How can a small protein grip a helical surface where oily side chains lie among charged and polar ones? Covering the first kind tends to be favorable, while stripping water from the others carries a cost. That is the problem facing a nanobody against this target, the direct IAP-binding protein with low pI from Hymenoptera, or possibly one domain of it.

Target sequence: MAFKQITLILKRLKPIQRIVFYATTPMFVHPHPPKKPNDDQKLQFEASNLSYDYLLKQSTINAVNSASEALTVTFTAIETTSKEYRELLTKLIILMNQAILQEVNDSHWDEILLLRSEIQEKKEIIVRFIGYMDYVHKMSEAASEISFLAGMDNLSITLTQRIDDALSKIQIEKNSNSELETEYTKVQEESIRNCK

Starting nanobody: EVQLVESGGGLVQPGGSLRLSCAASGRTFSGSIAGWYRQAPGKGRELVAGISSSGNYAGYADSVKGRFTISRDNAKNTLYLQMNSLRPEDTAVYYCAFIPDYSEIKNPSDGFYWGQGTLVTVSS

Every structure and binding change here is computed, with nothing measured in the lab. Residues are numbered sequentially along each chain, not by an antibody scheme. Each trial mutates the best design so far, called the reference.

Q: The binder's Tyr102, in its CDR3 loop, lies against target Ile100, Leu101, Val187 and Glu190. What does Y102N do?

A: It is expected to hurt, so the starting design remains the reference. The variant cannot be placed reliably, but a short, polar asparagine probably covers this largely hydrophobic patch poorly.

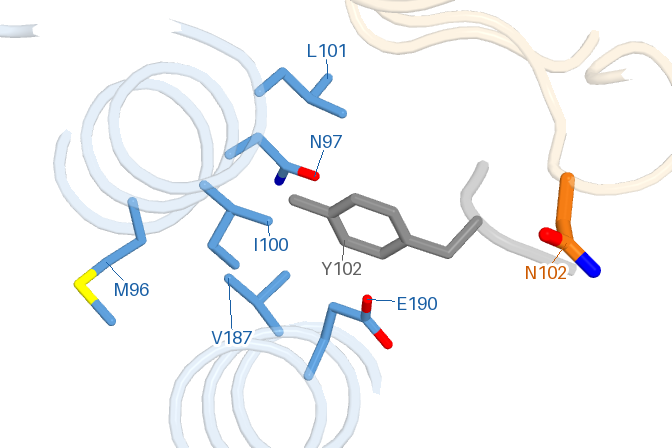
Y102N laid onto the earlier pose, with the old side chain gray, the new one orange and target residues, including Ile100, Leu101 and Glu190, blue. Throughout, dashed lines are the polar contacts of just the one model drawn; the text follows the consensus of the predictions, so the two can differ.

Q: In CDR2, Tyr57 meets target Arg86, Ser176 and Leu180 and hydrogen-bonds to Glu179. How does Y57I fare?

A: The variant is expected to be a weaker binder and is dropped. Its position is uncertain, though branched isoleucine may lack the reach and flat face of a ring.

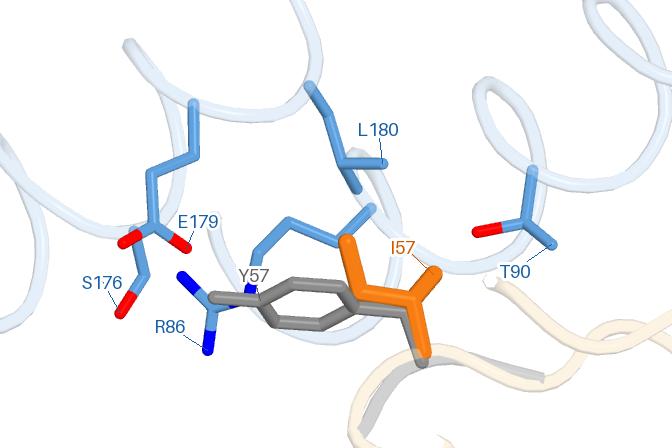
Y57I laid onto the earlier pose, near target Arg86, Glu179 and Leu180.

Q: Phe112 of CDR3 rests on target Gln98. What comes of F112L?

A: This mutation is expected to hurt, and Phe112 stays. No dependable structure emerges; leucine may simply offer the glutamine too little surface.

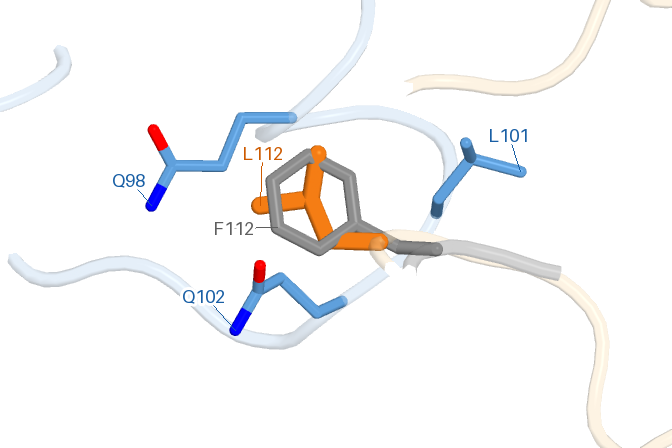
F112L laid onto the earlier pose, near target Gln98, Leu101 and Gln102.

Q: Ala58 of CDR2 just grazes target Glu87 and Thr90. What about A58H?

A: The result is expected to be a weaker binder, leaving the reference unchanged. The new contacts are unresolved, but histidine could be too bulky so near the helix.

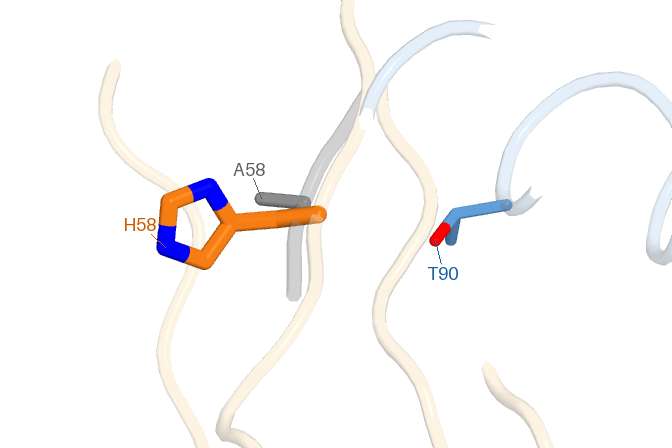
A58H beside target Thr90.

Q: Y57F removes the hydroxyl through which binder Tyr57 bonds to target Glu179. What follows?

A: The variant is expected to be a much stronger binder and becomes the reference. Phe57 lies against target Arg86, Ser176, Glu179 and Leu180, and binder Leu47 gains contact with target Lys91. Given the isoleucine result, the ring seems to be what counts. The hydroxyl's bond may not repay the cost of taking it out of water.

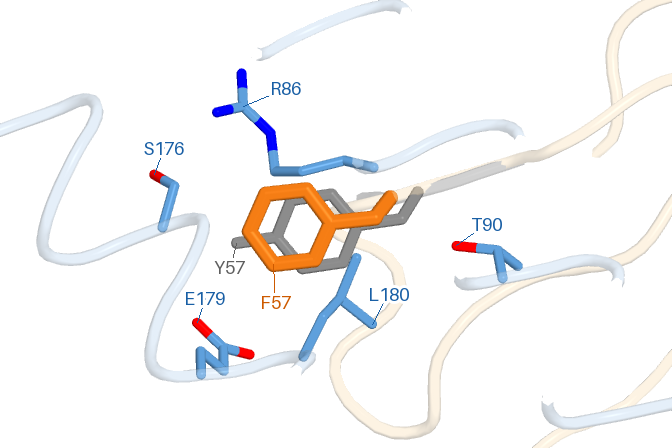
Y57F among target Arg86, Ser176, Glu179 and Leu180.

Q: Ile99 of CDR3 sits against target Ile94 and Asn97. With Phe57 in place, what does I99L do?

A: It is expected to hurt badly and is discarded. The prediction settles on no clear arrangement. Because leucine and isoleucine are isomers, shape is the likely cause: the branch moves one carbon away from the backbone.

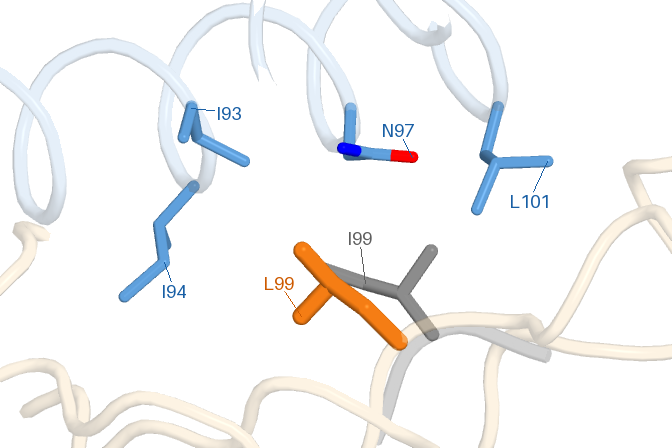
I99L near target Ile93, Ile94, Asn97 and Leu101.

Q: Ser52 of CDR2 lightly brushes target Thr90 and Leu180. How does S52D turn out?

A: This variant is expected to be a much weaker binder, so Ser52 remains. Its placement is unreliable, but the new negative charge may be repelled by nearby target Glu179 and Glu183.

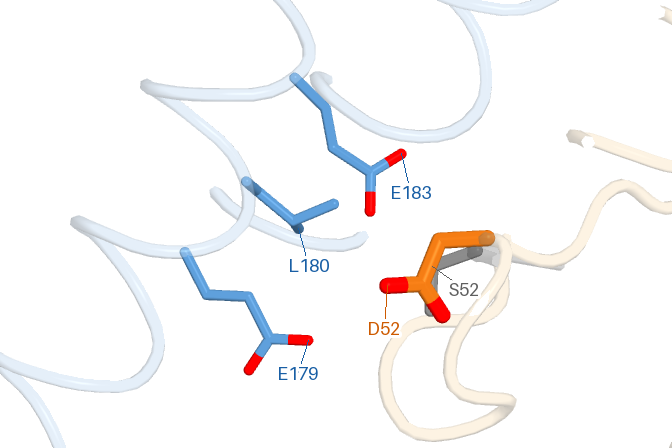
S52D laid onto the earlier pose, near target Glu179, Leu180 and Glu183.

Q: Asn56 of CDR2 makes no lasting contact with the target. What is the effect of N56E?

A: The mutation is expected to hurt greatly and is not kept. Glu56 lands close to target Glu179, suggesting repulsion between like charges, which needs no direct contact. Elsewhere, binder Trp114 loses its hold on target Gln102.

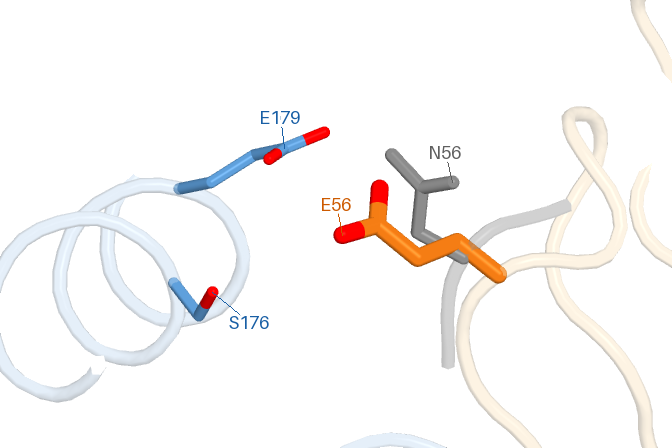
N56E near target Ser176 and Glu179.

Q: What happens when I99W replaces the binder isoleucine that meets target Ile94 and Asn97?

A: The design is expected to be a far weaker binder, and the reference stands. There is no trustworthy geometry to inspect, but tryptophan plausibly overfills the space.

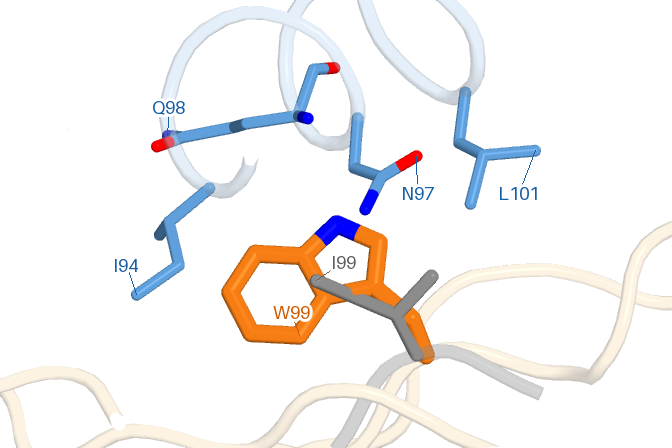
I99W near target Ile94, Asn97, Gln98 and Leu101.

Q: In the reference, Ile33 of CDR1 touches target Ile93 and Ile94. What does I33F bring?

A: It is expected to help, and the reference becomes I33F/Y57F. Phe33 keeps both contacts and reaches target Thr90 and Leu180, probably filling space that isoleucine leaves open. Binder Ile105 also gains contact with target Leu101, although binder Tyr102 loses a hydrogen bond to target Asn97 and binder Trp114 parts from target Gln102.

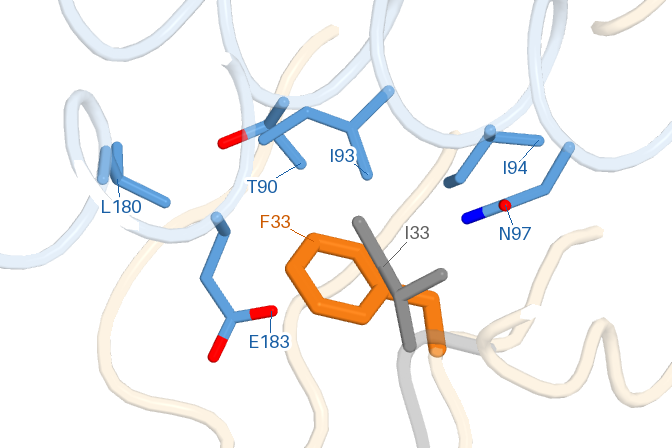
I33F among target Thr90, Ile93, Ile94 and Leu180.

Q: Next door, binder Ala34 has only glancing contact with target Ile94. What about A34F?

A: Binding is expected to be about the same, so Ala34 stays. The ring hardly reaches Ile94 either, suggesting that its bulk points away from the target. Binder Asp62 gains a salt bridge to target Lys91, while binder Phe33 loses contact with target Leu180.

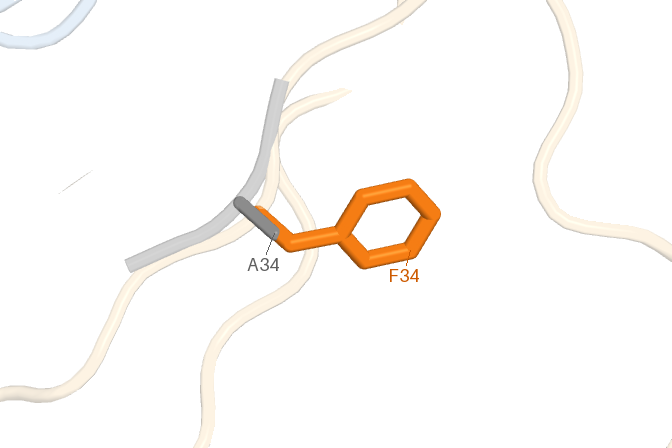
A34F, with no target residue close enough to be drawn.

Q: Pro108 of CDR3 has no consistent partner on the target. How does P108L fare?

A: The variant is expected to be a stronger binder, making I33F/Y57F/P108L the reference. Leu108 only skims target Leu101 and Asn194. Binder Tyr102 regains its hydrogen bond to target Asn97, and binder Phe112 loses contact with target Gln102. Removing proline may let the loop settle differently, since leucine's own contacts explain little.

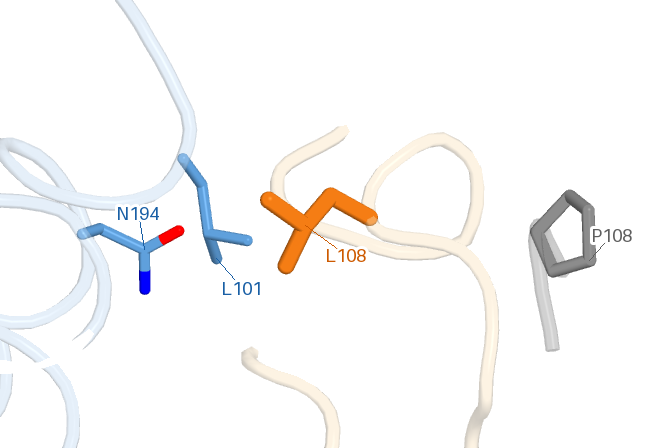
P108L near target Leu101 and Asn194, with the old binder laid onto the new pose.

Q: Binder Tyr102 now bonds to target Asn97 and covers Ile100, Leu101 and Glu190. What does Y102W change?

A: It is expected to make little difference, and tyrosine is retained. Trp102 makes the same contacts, hydrogen bond included, while binder Phe112 picks up target Gln102. Either large aromatic apparently supplies what asparagine lacks.

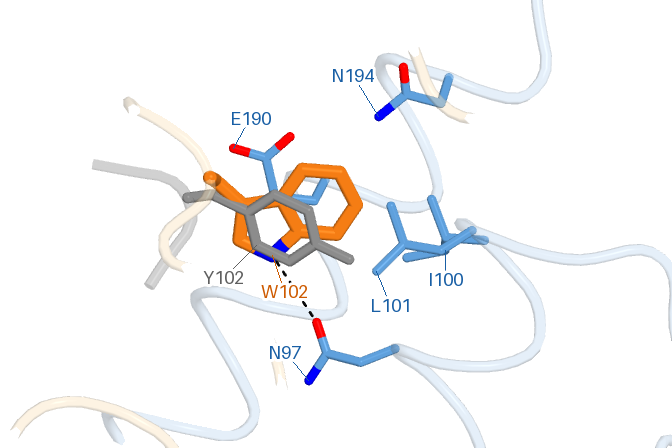
Y102W among target Asn97, Ile100, Leu101 and Glu190.

Q: Binder Phe57 spans target Arg86, Ser176, Glu179 and Leu180. What comes of F57M?

A: This is expected to hurt severely, so Phe57 stays. The complex is not predicted with any certainty. Methionine, like isoleucine, is hydrophobic, which suggests that the site also needs a flat, rigid ring.

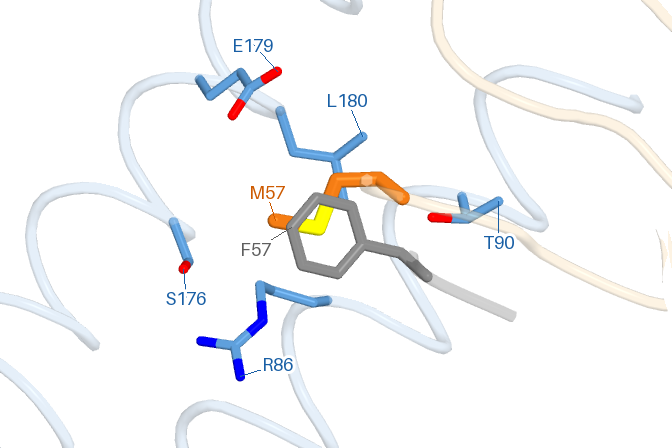
F57M among target Arg86, Ser176, Glu179 and Leu180.

Q: Binder Phe33 now contacts target Thr90, Ile93, Ile94, Leu180 and Glu183. With Leu108 present, what does the reversal F33I do?

A: The result is expected to be a weaker binder, and Phe33 is kept. Ile33 reaches only target Ile93 and Ile94, though binder Phe112 gains target Gln102. This supports the idea that the ring earns its place by bridging two helical stretches.

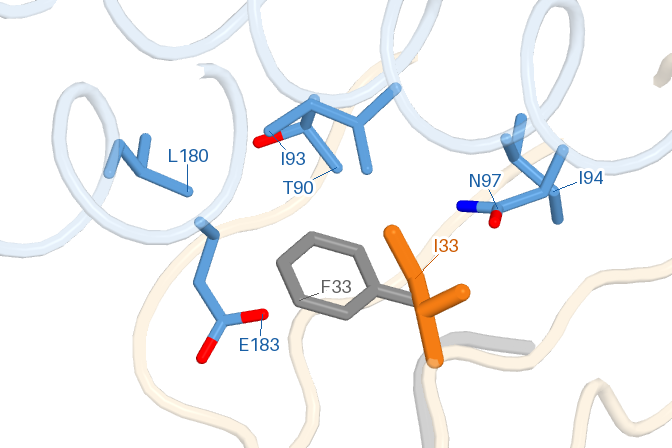
F33I among target Thr90, Ile93, Ile94, Leu180 and Glu183.

Q: Gly59 of CDR2 makes faint contact with target Glu87, Thr90 and Lys91. What follows from G59N?

A: It is expected to hurt a great deal and is set aside. Asn59 presses against all three and hydrogen-bonds to the Glu87 backbone. However, binder Leu47 loses target Ile94 and Leu95, and binder Tyr60 loses its backbone hydrogen bond to target Lys91. The added side chain probably wedges the surfaces apart.

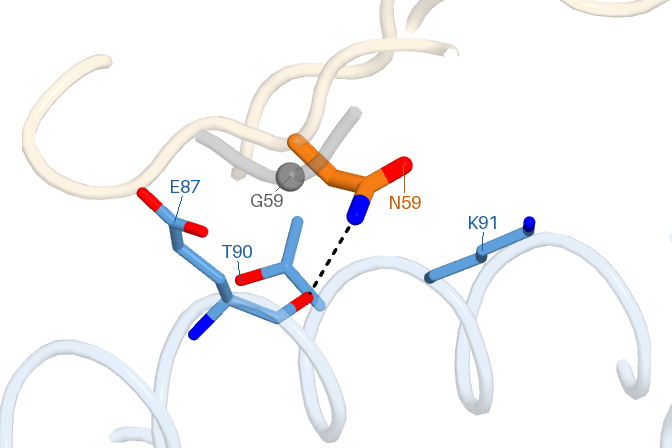
G59N beside target Glu87, Thr90 and Lys91.

Q: I99V trims one carbon from binder Ile99, which lies against target Ile94 and Asn97. What is the effect?

A: Binding is expected to be essentially unchanged, and the reference keeps isoleucine. Val99 retains Asn97 but no longer reaches Ile94. Valine shares isoleucine's branch next to the backbone, which leucine and tryptophan lack, so that compact shape may be the requirement.

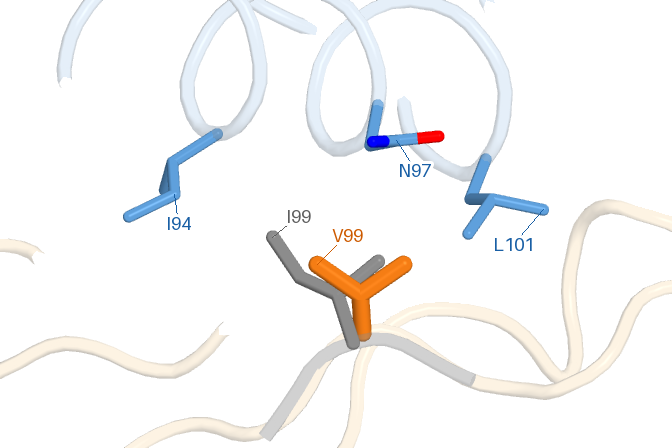
I99V near target Ile94, Asn97 and Leu101.

The best design overall is I33F/Y57F/P108L. It is expected to be a much stronger binder than the start, and its interface is modelled with confidence.

Final nanobody: EVQLVESGGGLVQPGGSLRLSCAASGRTFSGSFAGWYRQAPGKGRELVAGISSSGNFAGYADSVKGRFTISRDNAKNTLYLQMNSLRPEDTAVYYCAFIPDYSEIKNLSDGFYWGQGTLVTVSS

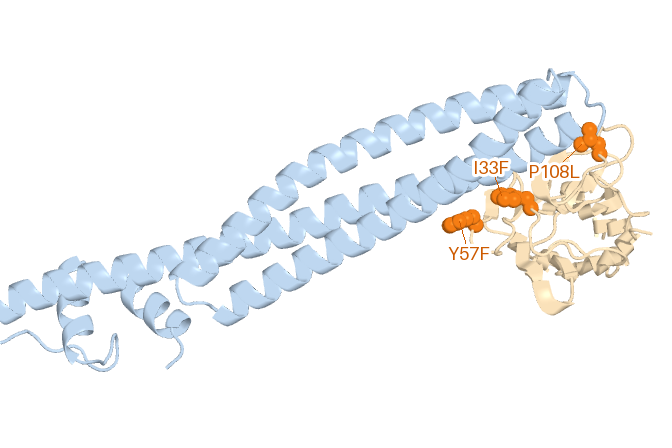
The final complex, with the target pale blue, the binder pale orange and the side chains that differ from the start as orange spheres.

The predictions favor a binder that covers the target's exposed hydrophobic residues with side chains of well-matched shape. They favor phenylalanine at binder position 33, bridging target Ile93 and Ile94 to Leu180, and at position 57, where it outdoes tyrosine, isoleucine and methionine. In CDR3 they favor isoleucine or valine at 99, tyrosine or tryptophan at 102, leucine over proline at 108 and phenylalanine over leucine at 112.

The binder's framework also carries part of the modelled interface, though no trial tests it. Leu47 covers target Lys91, Ile94 and Leu95, and binder Tyr37, Tyr60, Lys65 and Trp114 make polar links to target Gln98, Lys91, Glu87 and Gln102, respectively.

The predictions disfavor negative charge at binder positions 52 and 56, near the target's glutamates, the larger side chains tried at 58 and 59, and leucine or tryptophan at 99. On this surface, they tend to reward a close fit more than an extra hydrogen bond.